# Substitutions in a minibinder against a glyoxalase-like domain protein

The target was a glyoxalase-like domain protein from Sphingomonadales.

Target sequence: MKNALFASLPAAMLLAGGSATLSADDSDAANIPPAVEFAPVQRYNITYDAPRDVAEFYLRDFGFRTRDAEFQQADHPTDPTMLVMLVTVDGIRDDSVRGVQLRLGMRASAGFWEMVEAGIRRKCHRGENAGKWTREVCP

Starting binder sequence: QGFHFKSFEDAVRFFREKLRMVKERNDPDMMDFLLDMLEDFLEEMKDMDDEFADEKDELERMYNELLELRRRR

In silico complex, binder last:
Amino acid sequence: MKNALFASLPAAMLLAGGSATLSADDSDAANIPPAVEFAPVQRYNITYDAPRDVAEFYLRDFGFRTRDAEFQQADHPTDPTMLVMLVTVDGIRDDSVRGVQLRLGMRASAGFWEMVEAGIRRKCHRGENAGKWTREVCP
Amino acid sequence: QGFHFKSFEDAVRFFREKLRMVKERNDPDMMDFLLDMLEDFLEEMKDMDDEFADEKDELERMYNELLELRRRR
């Protein structure tokens, strides 16, 4: 098993920083759309330094720049150990997709953040659901 | 970077899948992201012991393939 070496290197660096357990959540109990409105997104076996790092990773994994996105953070609606990050890119110039929204549920563990839930929905330029958020692929 | 793979095996699996997707979709932003991650990861591995040589060799091959793909128009 080759896992332990990489997991420990970042932890040593983070211990020097001393702030990996971020509990400073000043967001409202925001009106975060429920998970059922999103299509499942693959989660990776990755730990993150902060909730913002999760959002930036997933944005880039989907090919978006962080500067094009809006970020909203809220407590998870049913699990007090979790938070949800809602990440929105709207006004995309693609022919089919006008907007993308990621719903990223995560939990703090041992000074890092881990993904628990991940979902995506899209706003399409055309089709039956044009101009609305849909969990379906855009036509 | 702000994120860390839990193992070399997890990293290799991730890059393998993403390289496949980049080749299928020709997404320049995904390609740039993948190159940046591989460069950082390979730098972290450069002084590692020989136990992970196979993983490093595979990642280096992926990195060189990505560079070649970017060079093509």

Every structure and effect reported here comes from computed predictions of the interface, and none was measured.

## The helices facing target Phe57 and Asp61

The first design carried F14M, and the modelled interface deteriorated sharply. Phe14, in the binder's first helix, had rested against target Tyr44 and Phe57, whereas the methionine variant could not be placed on the target with confidence. Methionine is hydrophobic too, so the loss suggested that this aromatic patch needed the broad, rigid face of a ring.

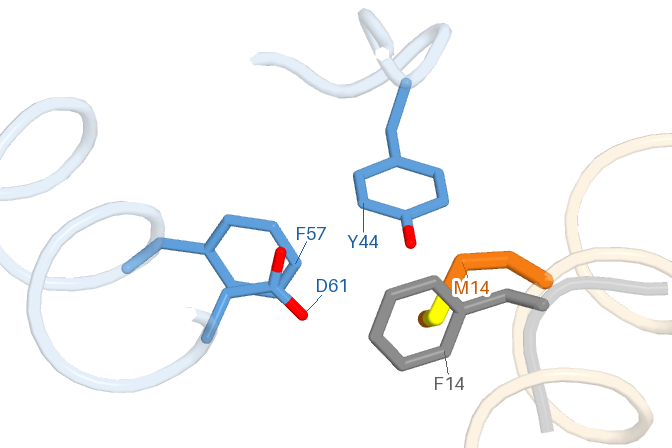
F14M beside target Tyr44, Phe57 and Asp61, with the old side chain in gray, the new one in orange and target residues in blue. Dashes in these pictures mark polar contacts in a single prediction; only those that persist from model to model count as bonds in the text.

With M30K, in the binder's second helix, predicted affinity rose. Met30 had only grazed target Asp61 and Gly63, while the lysine lay against Phe62 and Gly63. Its long hydrocarbon stem could supply that packing, and a positive charge may have suited the neighborhood of Asp61, although no salt bridge appeared. This design became the running best.

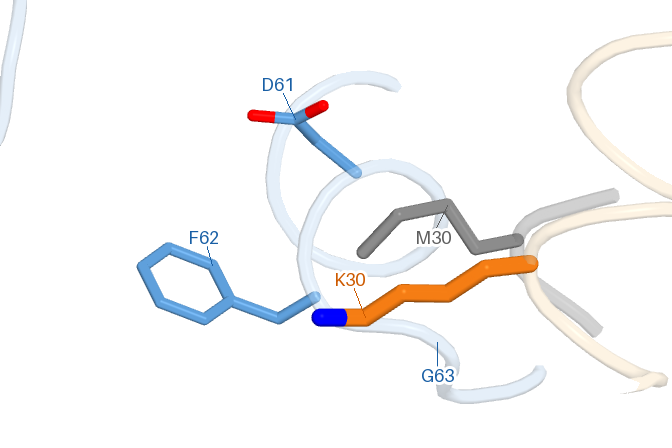
M30K with target Asp61, Phe62 and Gly63.

## The strand along target Asn45 to Asp49

H4L was predicted to weaken binding severely. Binder His4 sat in a short strand, making a backbone hydrogen bond with target Thr47 and a further hydrogen bond to Asp49. With leucine, no reliable complex emerged. A leucine side chain cannot form hydrogen bonds, so the polar link to Asp49 may have been helping to hold the strand in register.

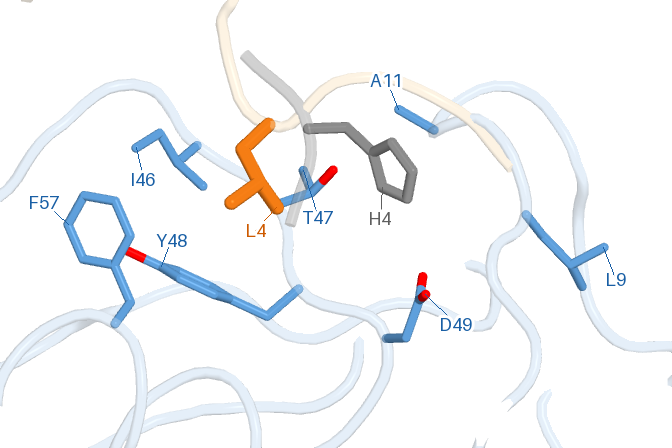
H4L laid onto the earlier design's pose, near target Ile46, Thr47, Tyr48 and Asp49.

The next design combined F3L with D36E, and predicted affinity fell steeply. Binder Phe3 had packed against target Ile46, Tyr48 and Phe57; leucine kept Ile46 and Tyr48 but no longer reached Phe57. In the second helix, Glu36 preserved the salt bridge that Asp36 had made with target Arg60. The binder shifted, and despite some new helix packing, its Gly2 and Lys6 lost their backbone hydrogen bonds to target Asp49 and Asn45. The strand seemed to have loosened at both ends, though this design alone could not say which substitution was responsible.

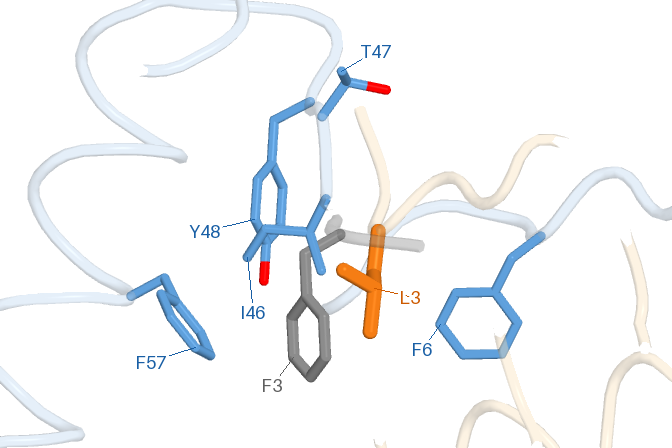
F3L with target Ile46, Thr47, Tyr48 and Phe57.

Under H4I, the modelled interface deteriorated badly, leaving no trustworthy pose in place of the histidine's bonds to target Thr47 and Asp49. Isoleucine generally favors strands, so poor strand propensity was an unlikely cause. Like leucine, it offered nothing polar to Asp49.

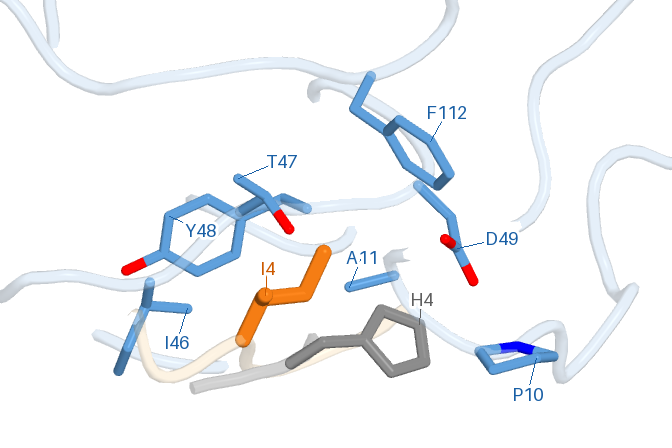
H4I laid onto the earlier design's pose, near target Thr47, Asp49 and Phe112.

## Around target Tyr44, Arg60 and Asp61

K18E left predicted affinity about the same. Lys18, in the binder's first helix, had formed a hydrogen bond with target Tyr44 and a salt bridge with Asp61. Glutamate gave up both and brought a like charge close to Asp61, while binder Lys30 gained packing against that aspartate. The contacts did not readily explain such tolerance, though exposed salt bridges often contribute little because water competes for the charges. The running best kept Lys18.

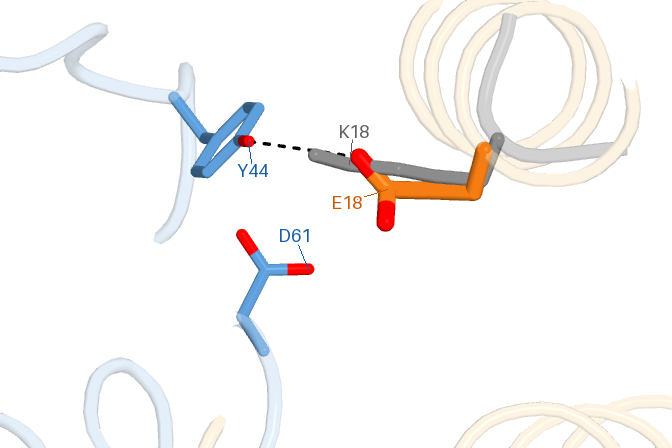
K18E with target Tyr44 and Asp61.

The modelled interface deteriorated with F33Y. In the running best, Phe33 of the second helix lay against target Arg60 and Asp61; tyrosine retained only Arg60, and the binder moved on the target. The added hydroxyl found no hydrogen-bonding partner there and may have been awkward to accommodate. Phe33 stayed.

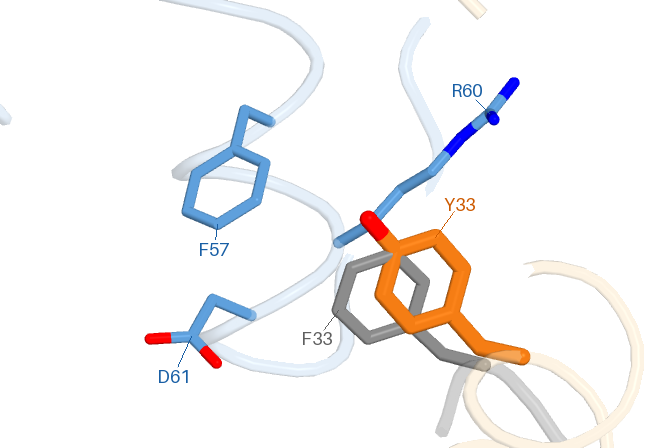
F33Y with target Phe57, Arg60 and Asp61.

F14V brought a large fall in predicted affinity. The ring's contacts with target Tyr44 and Phe57 gave way to a complex too uncertain to interpret. Valine is short and a poor helix former, and its result agreed with methionine's in suggesting that hydrophobicity alone was insufficient at binder position 14.

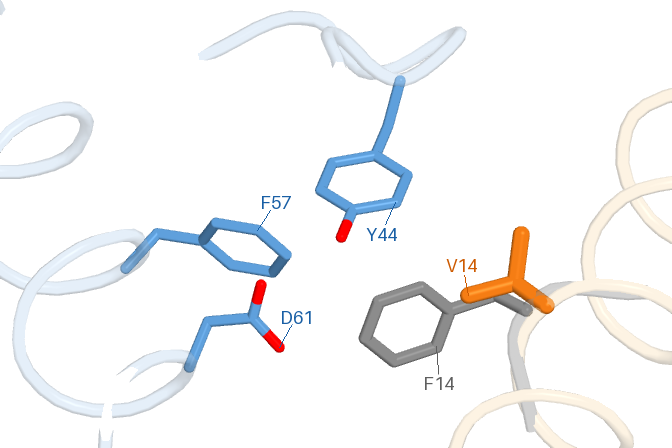
F14V laid onto the earlier design's pose, near target Tyr44, Phe57 and Asp61.

## The strand and the helices beside it

Together, H4F and D36M were predicted to weaken binding greatly. Binder Phe4 kept the backbone hydrogen bond with target Thr47 and packed on Thr47 and Phe112, but the bond to Asp49 was gone. Met36 still touched target Arg60, without the salt bridge. The pose shifted, with binder Lys6 losing its packing on Thr47 and Lys30 gaining some on Asp61. Both substitutions had traded polar interactions for nonpolar contact, and their shares of the loss could not be separated.

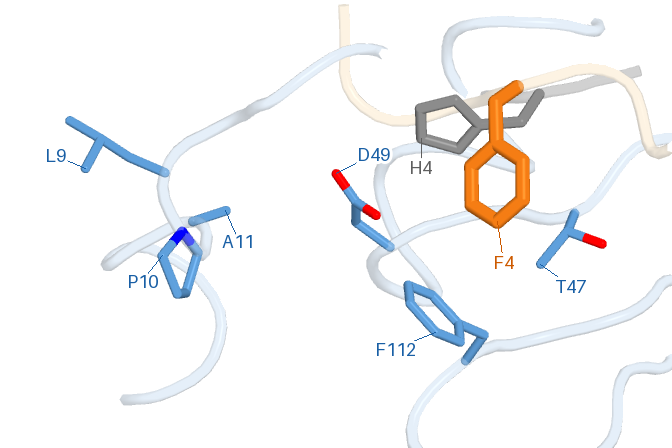
H4F with target Thr47, Asp49 and Phe112.

Predicted affinity also dropped a long way for K6A with F14G, which yielded no dependable pose. Lys6, in the loop after the binder's strand, had made a backbone hydrogen bond with target Asn45, packed on Asn45 and Thr47, and formed a salt bridge with Glu114. Alanine lacked both its reach and its charge, while glycine removed the ring facing Tyr44 and Phe57. Since position 14 had already proved sensitive on its own, this design said little about Lys6.

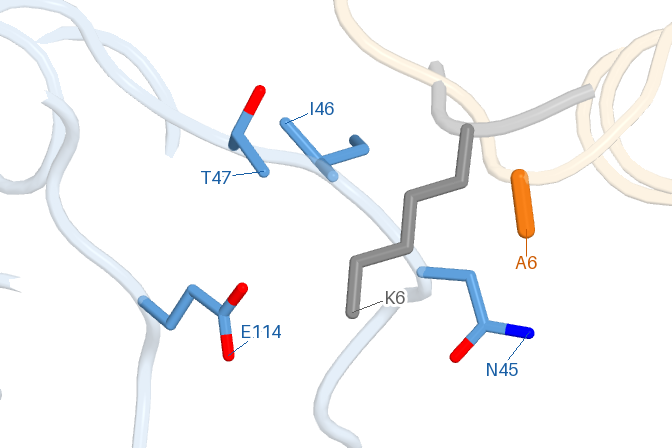
K6A laid onto the earlier design's pose, near target Asn45, Thr47 and Glu114.

When H4M was paired with F5Y, the modelled interface deteriorated drastically, and the binder's position became uncertain. Methionine removed the histidine side chain that faced target Asp49, and tyrosine added a hydroxyl to the binder ring that had packed on Ile46. The result fitted the earlier losses at position 4, so the effect of Tyr5 itself remained unknown.

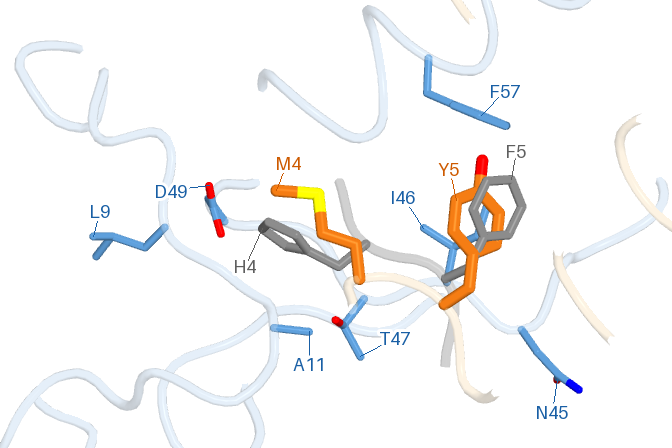
H4M and F5Y laid onto the earlier design's pose, near target Ile46, Thr47 and Asp49.

A design with F3Y and F33Y was predicted to weaken binding markedly, again without a credible pose. Binder Phe3 had faced target Ile46, Tyr48 and Phe57, and Phe33 had faced Arg60 and Asp61. F33Y alone had been less damaging, which implicated Tyr3 in the further loss, perhaps because its hydroxyl suited the largely nonpolar patch poorly.

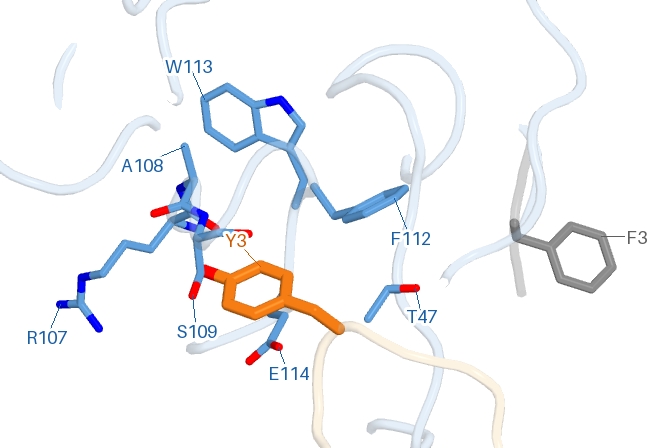
F3Y laid onto the earlier design's pose, with target Thr47, Phe112, Trp113 and Glu114.

With F3L on its own, predicted affinity fell heavily. No convincing arrangement replaced the packing of binder Phe3 on target Ile46, Tyr48 and Phe57. Leucine was therefore enough to cause a large loss without D36E, possibly because it missed Phe57, as it had in the earlier pair.

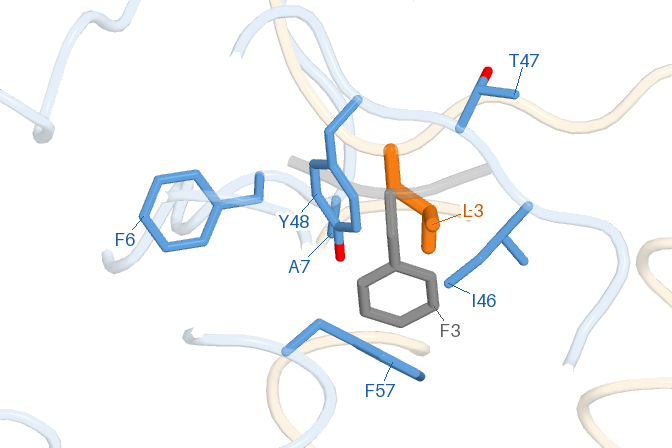
F3L with target Ile46, Thr47, Tyr48 and Phe57.

## The target surface from Phe57 to Arg65

For F14Y, the modelled interface improved. Binder Tyr14 kept the packing on target Tyr44 and Phe57, and also touched Asp61 and formed a hydrogen bond with it. Meanwhile, binder Phe33 moved from Arg60 and Asp61 to Gly63, Phe64 and Arg65. Tyrosine retained the ring that methionine, valine and glycine lacked, and its hydroxyl had an acceptor within reach, which probably explained the gain. Tyr14 joined Lys30 in the running best.

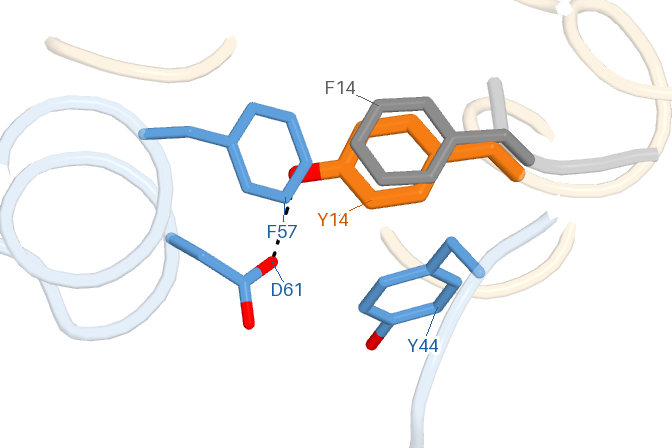
F14Y with target Tyr44, Phe57 and Asp61.

F3I together with D36E was predicted to strengthen binding. Binder Ile3 gave up target Ile46 but held Tyr48 and Phe57, the latter being the contact leucine had lost. Asp36 had by then drifted almost out of touch with target Arg60, and the longer glutamate restored the salt bridge. Binder Phe33 left Gly63 and Phe64 and gained Phe57, Asp29 and Lys30 packed on Gly63, and Tyr14 lost its packing on Asp61.

Both substitutions entered the running best, and neither could be credited alone. Position 3 evidently did not require a ring in this setting. Isoleucine's shape and strand preference may have served better than leucine's, although leucine had been tested only before Tyr14 was present.

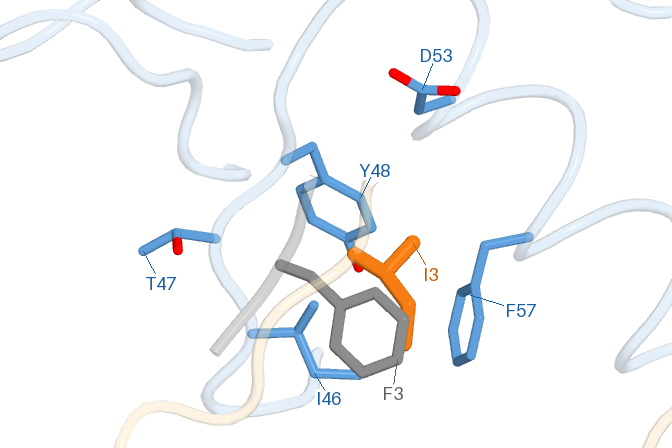
F3I, with the old binder laid onto the new pose, near target Ile46, Tyr48 and Phe57.

Predicted affinity rose with D27M, in the loop before the binder's second helix. Asp27 had barely reached target Gly63, and methionine only brushed Phe62, so direct contact explained little. Nearby, binder Lys30 gained a hydrogen bond to the backbone of target Asp61 and Tyr14 packed on Asp61 again, while Asp29 left Gly63 and Lys30 left Phe62 and Gly63. Removing the loop's negative charge may have let the helix settle differently. The substitution was kept.

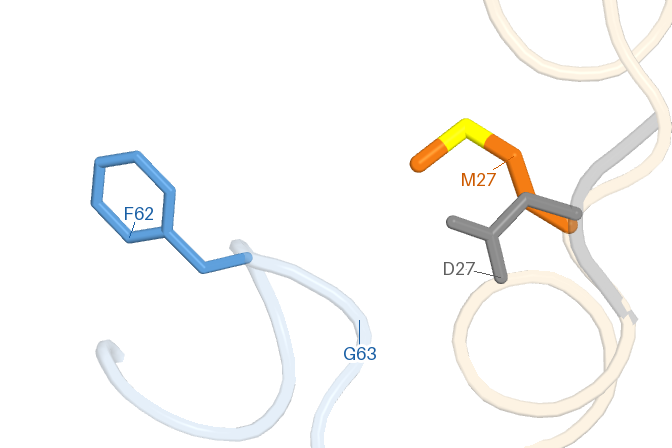
D27M with target Phe62 and Gly63.

## What the target wants from a binder

The best design overall carried F3I, F14Y, D27M, M30K and D36E. Its modelled interface was confident and far better than that of the starting design.

Final binder sequence: QGIHFKSFEDAVRYFREKLRMVKERNMPDKMDFLLEMLEDFLEEMKDMDDEFADEKDELERMYNELLELRRRR

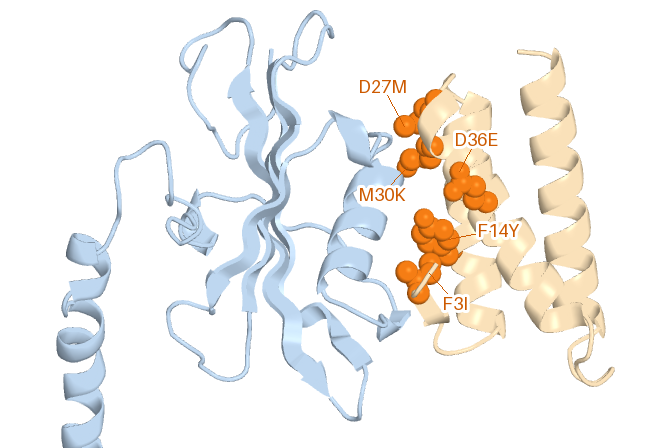
The whole final complex, with the target in pale blue, the binder in pale orange and side chains that differ from the start as orange spheres.

The predictions favored a binder strand whose backbone, at Gly2, His4 and Lys6, paired with target Asp49, Thr47 and Asn45. Histidine was preferred at position 4, probably for its hydrogen bond to Asp49. Binder Phe5 on Ile46, Lys6 on Glu114 and Asp10 on Asn45 also belonged to this interface, though none was tested alone.

Around target Phe57, the predictions favored hydrophobic packing: phenylalanine or, alongside Tyr14 and Glu36, isoleucine at binder position 3, phenylalanine at 33, and an aromatic ring at 14, best of all a tyrosine bonding to Asp61. Binder Met37 also lay against Phe57 in the final model. At the rim, they favored lysine at 30, methionine over aspartate at 27, and an acidic residue at 36 that reached target Arg60. The charge at binder position 18 mattered little.

The predictions argued against nonpolar replacements for binder His4, nonaromatic residues at 14, leucine and probably tyrosine at 3, and tyrosine at 33. An added hydroxyl was favored only where the model showed a target partner to receive it.